# Tuning a minibinder against a Spirosoma DUF4468 protein

The surface this binder covers on the DUF4468 domain-containing protein from Spirosoma is mostly β-strand, with exposed hydrophobic side chains bordered by polar and charged residues. The 63-residue binder lies across it with two helices joined by a loop.

Target sequence: MLRICIASLLLGLGLVTAKTTQAQTLTENTAWLKEQLNELVDNSEAKPVFDFNDCLMTMNVDTKEEGIRVKMDMNWPLKEIRKVSYKAASNGNYTLVLDVPANQVKGKVKVGIFSKTLREKGDGGHTSFDLNTRDEKRIQAIQQRFETSIRQCQRGS

Starting binder: MSIKELIEEIKKELQELLDELLEMMFSPNGGEFSPKIRRLAKAFKEKIEILEELEEEEEEEEQ

In silico complex, binder last:
Amino acid sequence: MLRICIASLLLGLGLVTAKTTQAQTLTENTAWLKEQLNELVDNSEAKPVFDFNDCLMTMNVDTKEEGIRVKMDMNWPLKEIRKVSYKAASNGNYTLVLDVPANQVKGKVKVGIFSKTLREKGDGGHTSFDLNTRDEKRIQAIQQRFETSIRQCQRGS
Amino acid sequence: MSIKELIEEIKKELQELLDELLEMMFSPNGGEFSPKIRRLAKAFKEKIEILEELEEEEEEEEQ
Repeated sequence: MLRICIASLLLGLGLVTAKTTQAQTLTENTAWLKEQLNELVDNSEAKPVFDFNDCLMTMNVDTKEEGIRVKMDMNWPLKEIRKVSYKAASNGNYTLVLDVPANQVKGKVKVGIFSKTLREKGDGGHTSFDLNTRDEKRIQAIQQRFETSIRQCQRGS
Repeated sequence: MSIKELIEEIKKELQELLDELLEMMFSPNGGEFSPKIRRLAKAFKEKIEILEELEEEEEEEEQ
């Protein structure tokens, strides 16, 4: 009788713990990353806006500087990101680094009527994001969510 | 150097400024992004003004 009651309590505790650690979906992970990136890239006038469309991370700039409209678009396929890392910058903030081949990144810039599309062919390259945070635990969480999202996209291919 | 050659040189310089903007997108930095875009936009505006002057001169030459 007593041994059965102890075993039941231990199983009950295990079930409660399991419910509190449920894995996040791709949509939940990328929504969280979108909020973090947009909060931490602090730039009042030419602020880049990050978004995720399924397995495609996007960045858009639409600003007017010196009377000229500047529009910039960049797309990163998550499944092509080989590594996510971070480093401390000299100002004490953290830089997030994505190792992604340059030929997998699509970019466009438009200034007034002039435009140019990224046509680079290369197997090397990094994308860096200087994030306005000194909290290493926060940048580690961002790194982990990126890694999880990348794996989720690679399994869906 | 002819007016037409000067126009082509300015167009080439404008393309180089677009390349600088594209390269900046590989390192979107929250603290320094706006000042760099502003610097490049100012350079772009200055070269557009030169281009417009050269195109006006070319039109006068054709008359």

Every structure and outcome here is computed, and none has been checked by experiment. Each design mutates the parent, meaning the highest-ranked binder so far, and is compared with it. Mutated positions always belong to the binder.

## 1. Positions 29 and 37

With N to M at position 29 and I to V at position 37, the design ranks about level with the parent, which stays. In the loop, N29 rests against target D130, while M29 reaches target M59 and F129 and hydrogen bonds backbone to backbone with D130. On helix 2, the smaller valine keeps isoleucine's contacts with target A46 and V70. The added loop contacts bring no net gain in this pairing.

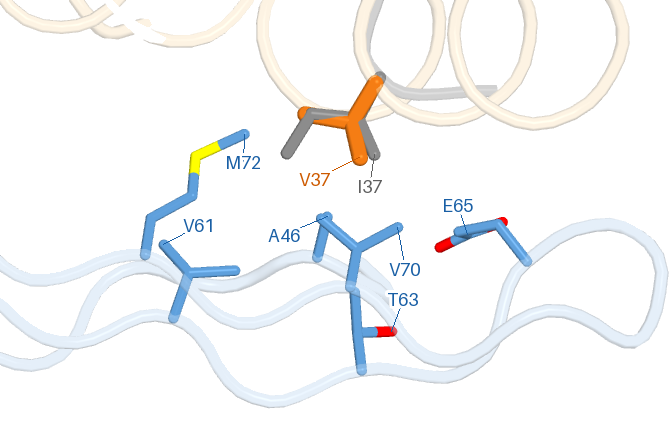
I to V at position 37 near target A46 and V70, with the old side chain gray, the new one orange and target residues blue. Dashes in these pictures mark polar contacts in a single prediction; only those that persist from model to model count as bonds in the text.

## 2. Position 21

L to Q at position 21 ranks far lower and is dropped. The leucine, on helix 1, packs against target M72 and V109; with glutamine, no reliable binding arrangement is predicted. A polar amide probably finds no hydrogen-bond partner among these greasy side chains.

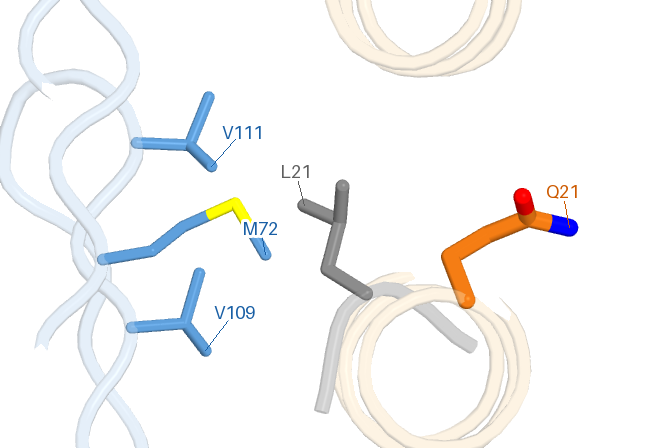
L to Q at position 21, overlaid on the parent's pose near target M72, V109 and V111.

## 3. Positions 19 and 21

Combining D to Q at position 19 with L to M at position 21 outperforms the parent in silico, and both mutations carry forward. Q19 gives up aspartate's salt bridge to target K116 but still lies against it. M21 stays hydrophobic, shifting from target M72 and V109 to V111. Neither mutation can be credited alone, but the salt bridge appears dispensable.

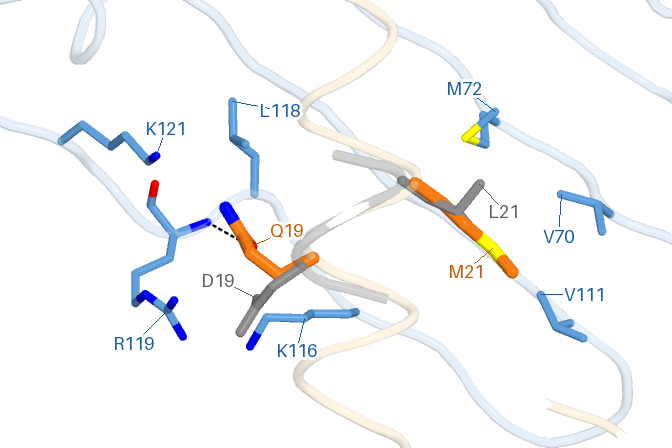
D to Q at position 19 and L to M at position 21, with target M72, V111, K116 and R119.

## 4. Positions 34 and 44

This design, S to D at position 34 plus F to H at position 44, underperforms badly in silico and is discarded. D34 keeps serine's hydrogen bonds to target S44 and the backbone of E45 and A46. H44, like the phenylalanine, touches target V111 and F114. With contacts so similar, chemistry may be the cause: D34 brings negative charge near target E45, and histidine is more polar against a hydrophobic patch.

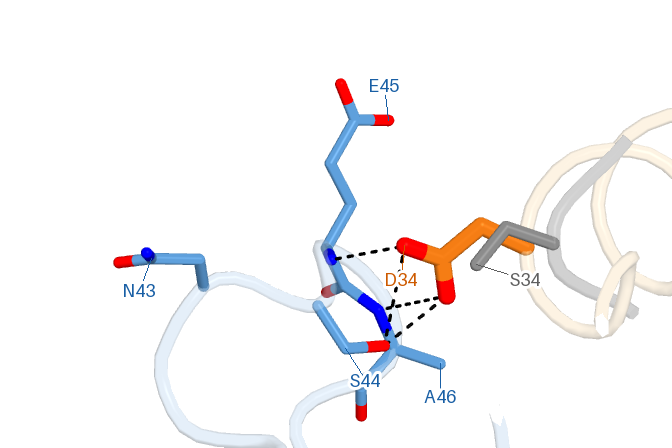
S to D at position 34 near target S44, E45 and A46, with the old binder overlaid on the new pose.

## 5. Position 44

F to D at position 44 ranks far below the parent, which is kept. The helix 2 phenylalanine covers target V111 and F114, and with aspartate the complex cannot be placed with confidence. Trading a large nonpolar ring for a small charged group likely loses packing and adds a desolvation cost.

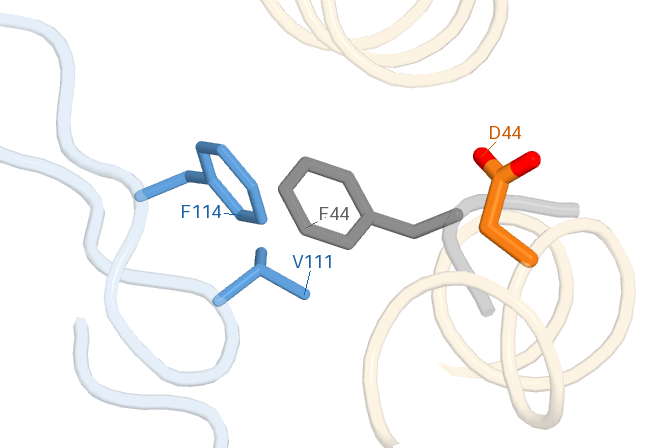
F to D at position 44, with target V111 and F114.

## 6. Position 27

S to H at position 27 ranks higher and becomes the parent. The loop serine hydrogen bonds to target S128. Histidine preserves that bond, adds one to the backbone of target H126 and leans on T127, while binder N29 gains contact with target D130. The longer polar side chain plausibly anchors the loop better.

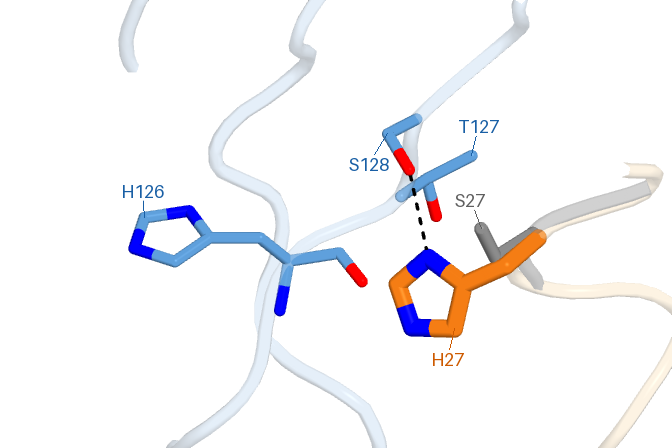
S to H at position 27, with target H126, T127 and S128.

## 7. Position 34

After S to F at position 34, the ranking is essentially unchanged, so serine stays. Its hydrogen bond to the target A46 backbone gives way to packing on A46, K47 and P48, while binder F33 loses touch with A46 and P48. The gains and losses may simply cancel.

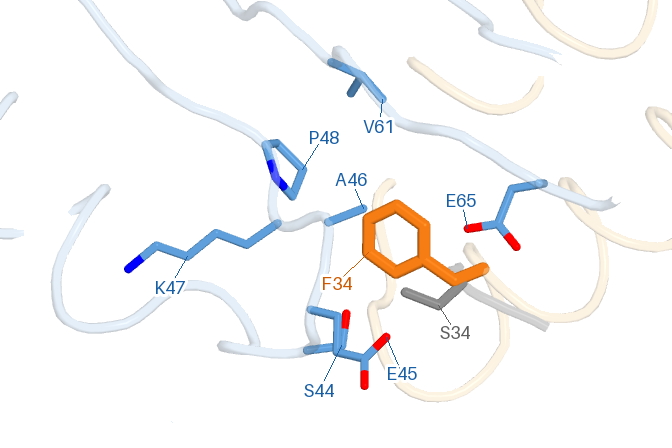
S to F at position 34, with target A46, K47 and P48.

## 8. Positions 18 and 21

Pairing L to V at position 18 with M to I at position 21 ranks much lower, and neither is kept. L18 spans target V109, V111, F114, S115 and K116, but valine reaches only V111 and K116. I21 packs against target M72 and V109, which methionine only grazes in this parent. Lost reach at 18 is a plausible cause, though both new residues are also β-branched and less suited to a helix.

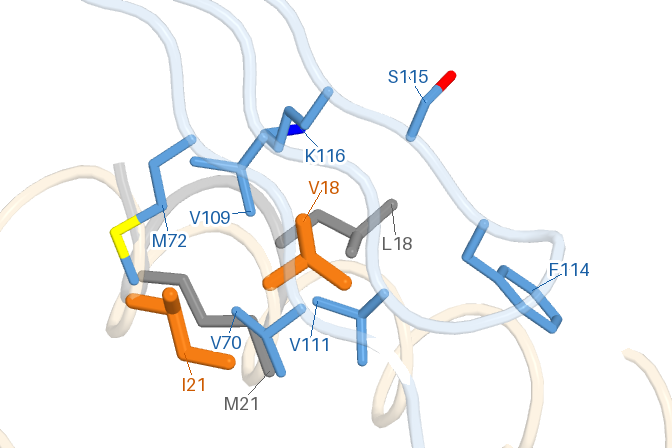
L to V at position 18 and M to I at position 21, with target M72, V109, V111, F114 and K116.

## 9. Positions 33 and 44

F to Y at position 33 with F to H at position 44 underperforms by a wide margin in silico, leaving the parent in place. Y33 keeps target P48 and V61 and trades A46 for M72. H44 still meets target V111 and F114. Design 4 shares this histidine and a similar drop, which casts suspicion on it without isolating it.

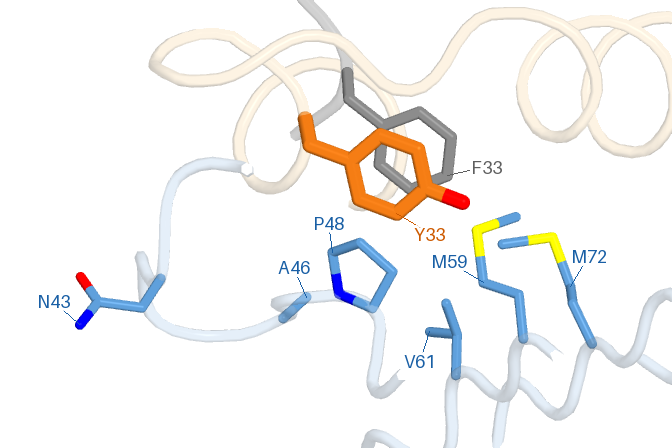
F to Y at position 33, with target A46, P48, V61 and M72.

## 10. Positions 27 and 38

With H to P at position 27 and R to K at position 38, the design ranks far lower and is set aside. Proline loses histidine's hydrogen bonds to target H126 and S128, and binder F26 loses its backbone bond to S128. On helix 2, K38 forms a salt bridge with target E45 in place of arginine's with E65, and leaves E66. Since the charge is conserved, the disrupted loop seems the likelier cause.

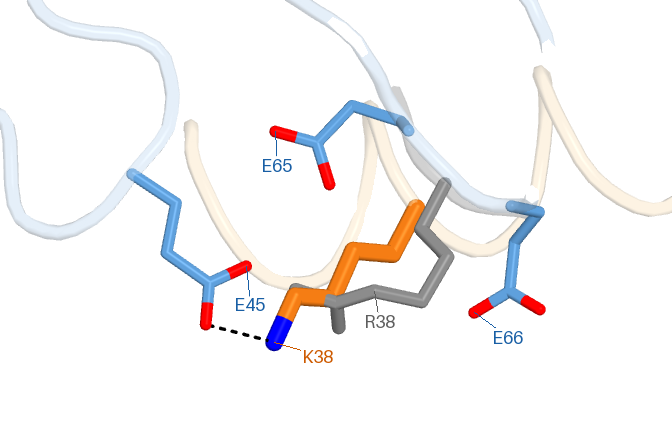
R to K at position 38, with target E45, E65 and E66.

## 11. Position 19

Q to Y at position 19 ranks lower, so glutamine remains. In this parent, Q19 lies against target K116 and R119 and hydrogen bonds to the R119 backbone. Tyrosine keeps only K116, suggesting that its rigid ring cannot stand in for the flexible amide.

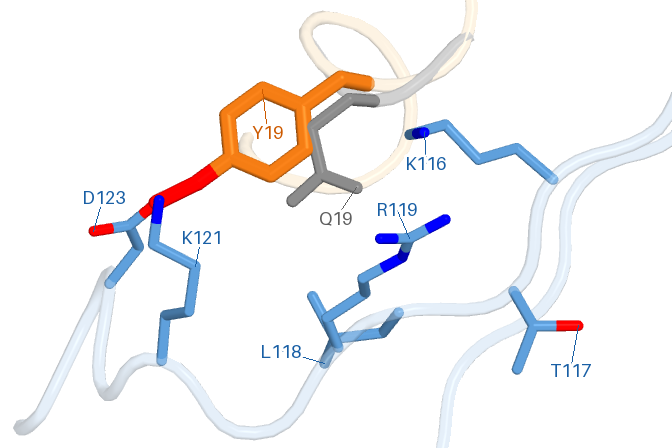
Q to Y at position 19, with target K116 and R119.

## 12. Positions 19 and 45

The parent outperforms, in silico, a design with Q to D at position 19 and K to R at position 45, so neither is adopted. D19 restores the salt bridge to target K116 but loses R119. R45 keeps lysine's hydrogen bond to the target E66 backbone while moving its packing from I68 to E66. This fits a preference for glutamine at 19, although R45 may contribute.

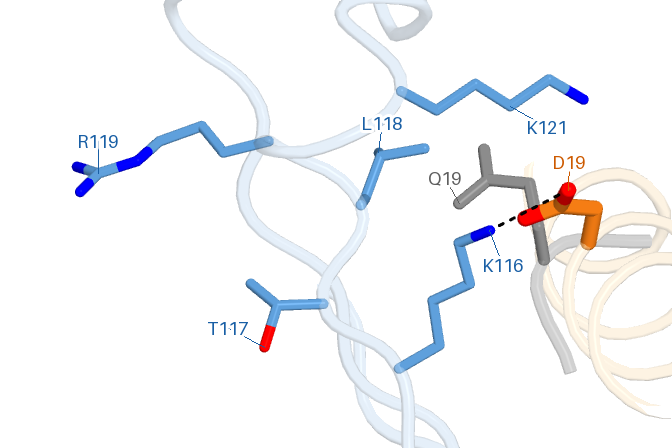
Q to D at position 19, with target K116 and R119.

## 13. Position 23

E to D at position 23 underperforms in silico and is not retained. The helix 1 glutamate forms a salt bridge with target K121. Aspartate, one methylene shorter, loses it and sits near target E120, so an attraction apparently turns into a repulsion.

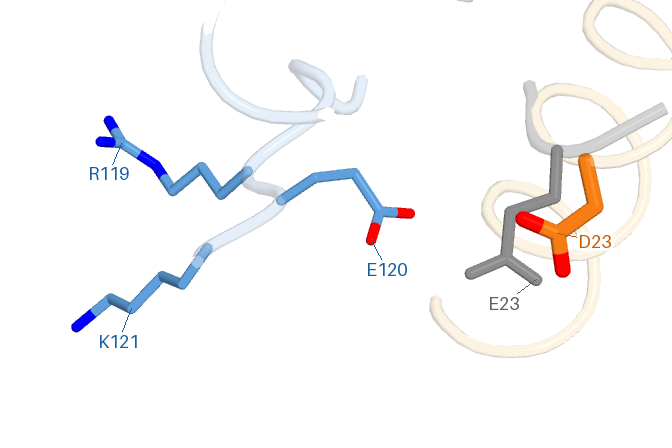
E to D at position 23, with target E120 and K121.

## 14. Positions 28 and 30

Together, P to V at position 28 and G to E at position 30 rank higher, giving a new parent. V28 keeps proline's contacts with target M59 and F129, adds V41 and P48, and hydrogen bonds backbone to backbone with S128 and D130. Unlike proline, valine has a backbone NH to donate. Where glycine makes little contact, E30 hydrogen bonds to target N91, N93 and D130, despite sharing D130's charge. Either mutation, or both, could account for the gain.

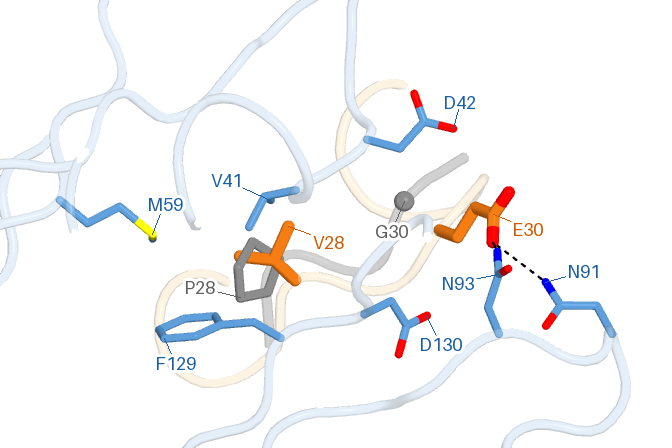
P to V at position 28 and G to E at position 30, with target V41, M59, N91, N93, F129 and D130.

## 15. Position 51

L to M at position 51 ties roughly with the parent, and leucine stays. Both side chains pack from helix 2 onto target F114. Binder E30 loses its bonds to target N91 and N93 at no evident cost, hinting that those are not essential.

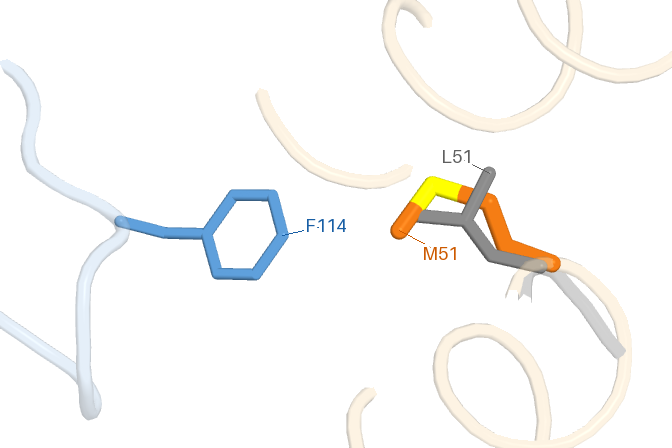
L to M at position 51, with target F114.

## 16. Positions 18 and 45

L to R at position 18 combined with K to D at position 45 ranks far lower and is rejected. No dependable pose emerges, so the explanation rests on the parent's contacts. Arginine would put charge on the target's V109, V111 and F114 patch, near positive K116. Aspartate would replace a lysine that touches target I68 and the E66 backbone with an acid beside an acid. Either could be responsible.

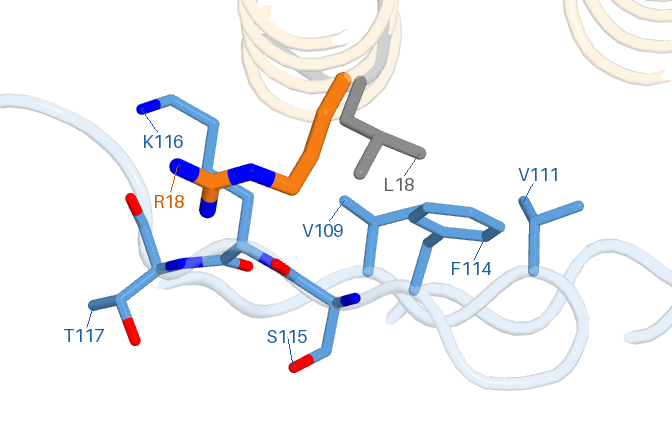
L to R at position 18, overlaid on the parent's pose near target V109, V111, F114 and K116.

## What the target wants from a binder

Design 14 is the best overall, ranking far higher than the start with a confidently predicted interface. It carries Q19, M21, H27, V28 and E30.

Final binder: MSIKELIEEIKKELQELLQEMLEMMFHVNEGEFSPKIRRLAKAFKEKIEILEELEEEEEEEEQ

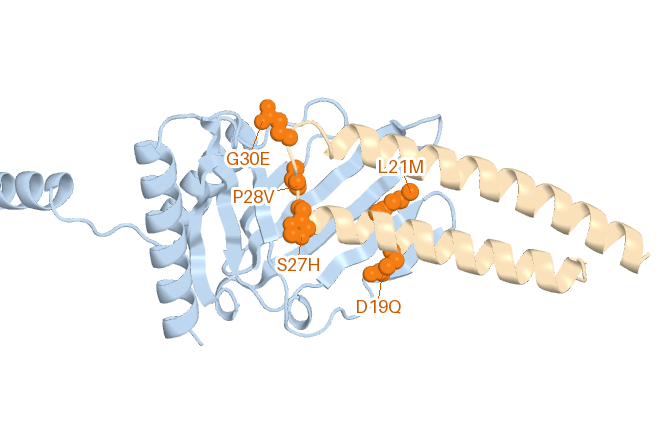
The final complex, with the target pale blue, the binder pale orange and side chains that differ from the start as orange spheres.

The predictions favor hydrophobic cover over the target's V109, V111 and F114 patch, with leucine at binder position 18 and phenylalanine at 44. Nearby, position 21 should stay nonpolar, and 51 accepts leucine or methionine. Binder L22, M25 and F26 extend the packing toward target L118, M72 and M74, though they are never varied.

In the loop, the predictions favor hydrogen bonds to target H126, S128 and D130, with histidine at 27 and valine at 28 paired with glutamate at 30. At the polar rim, they favor side chains with enough reach: glutamine at 19 for target R119 and glutamate at 23 for K121. Binder R38 and K45 complement the target's acidic E45 and E66, while position 34 tolerates serine or phenylalanine.

The changes to avoid are polar or charged residues at 21 and 44, aspartate at 23 and tyrosine at 19. Valine or arginine at 18, proline at 27 and aspartate at 34 or 45 also look risky, though each appears only alongside another mutation.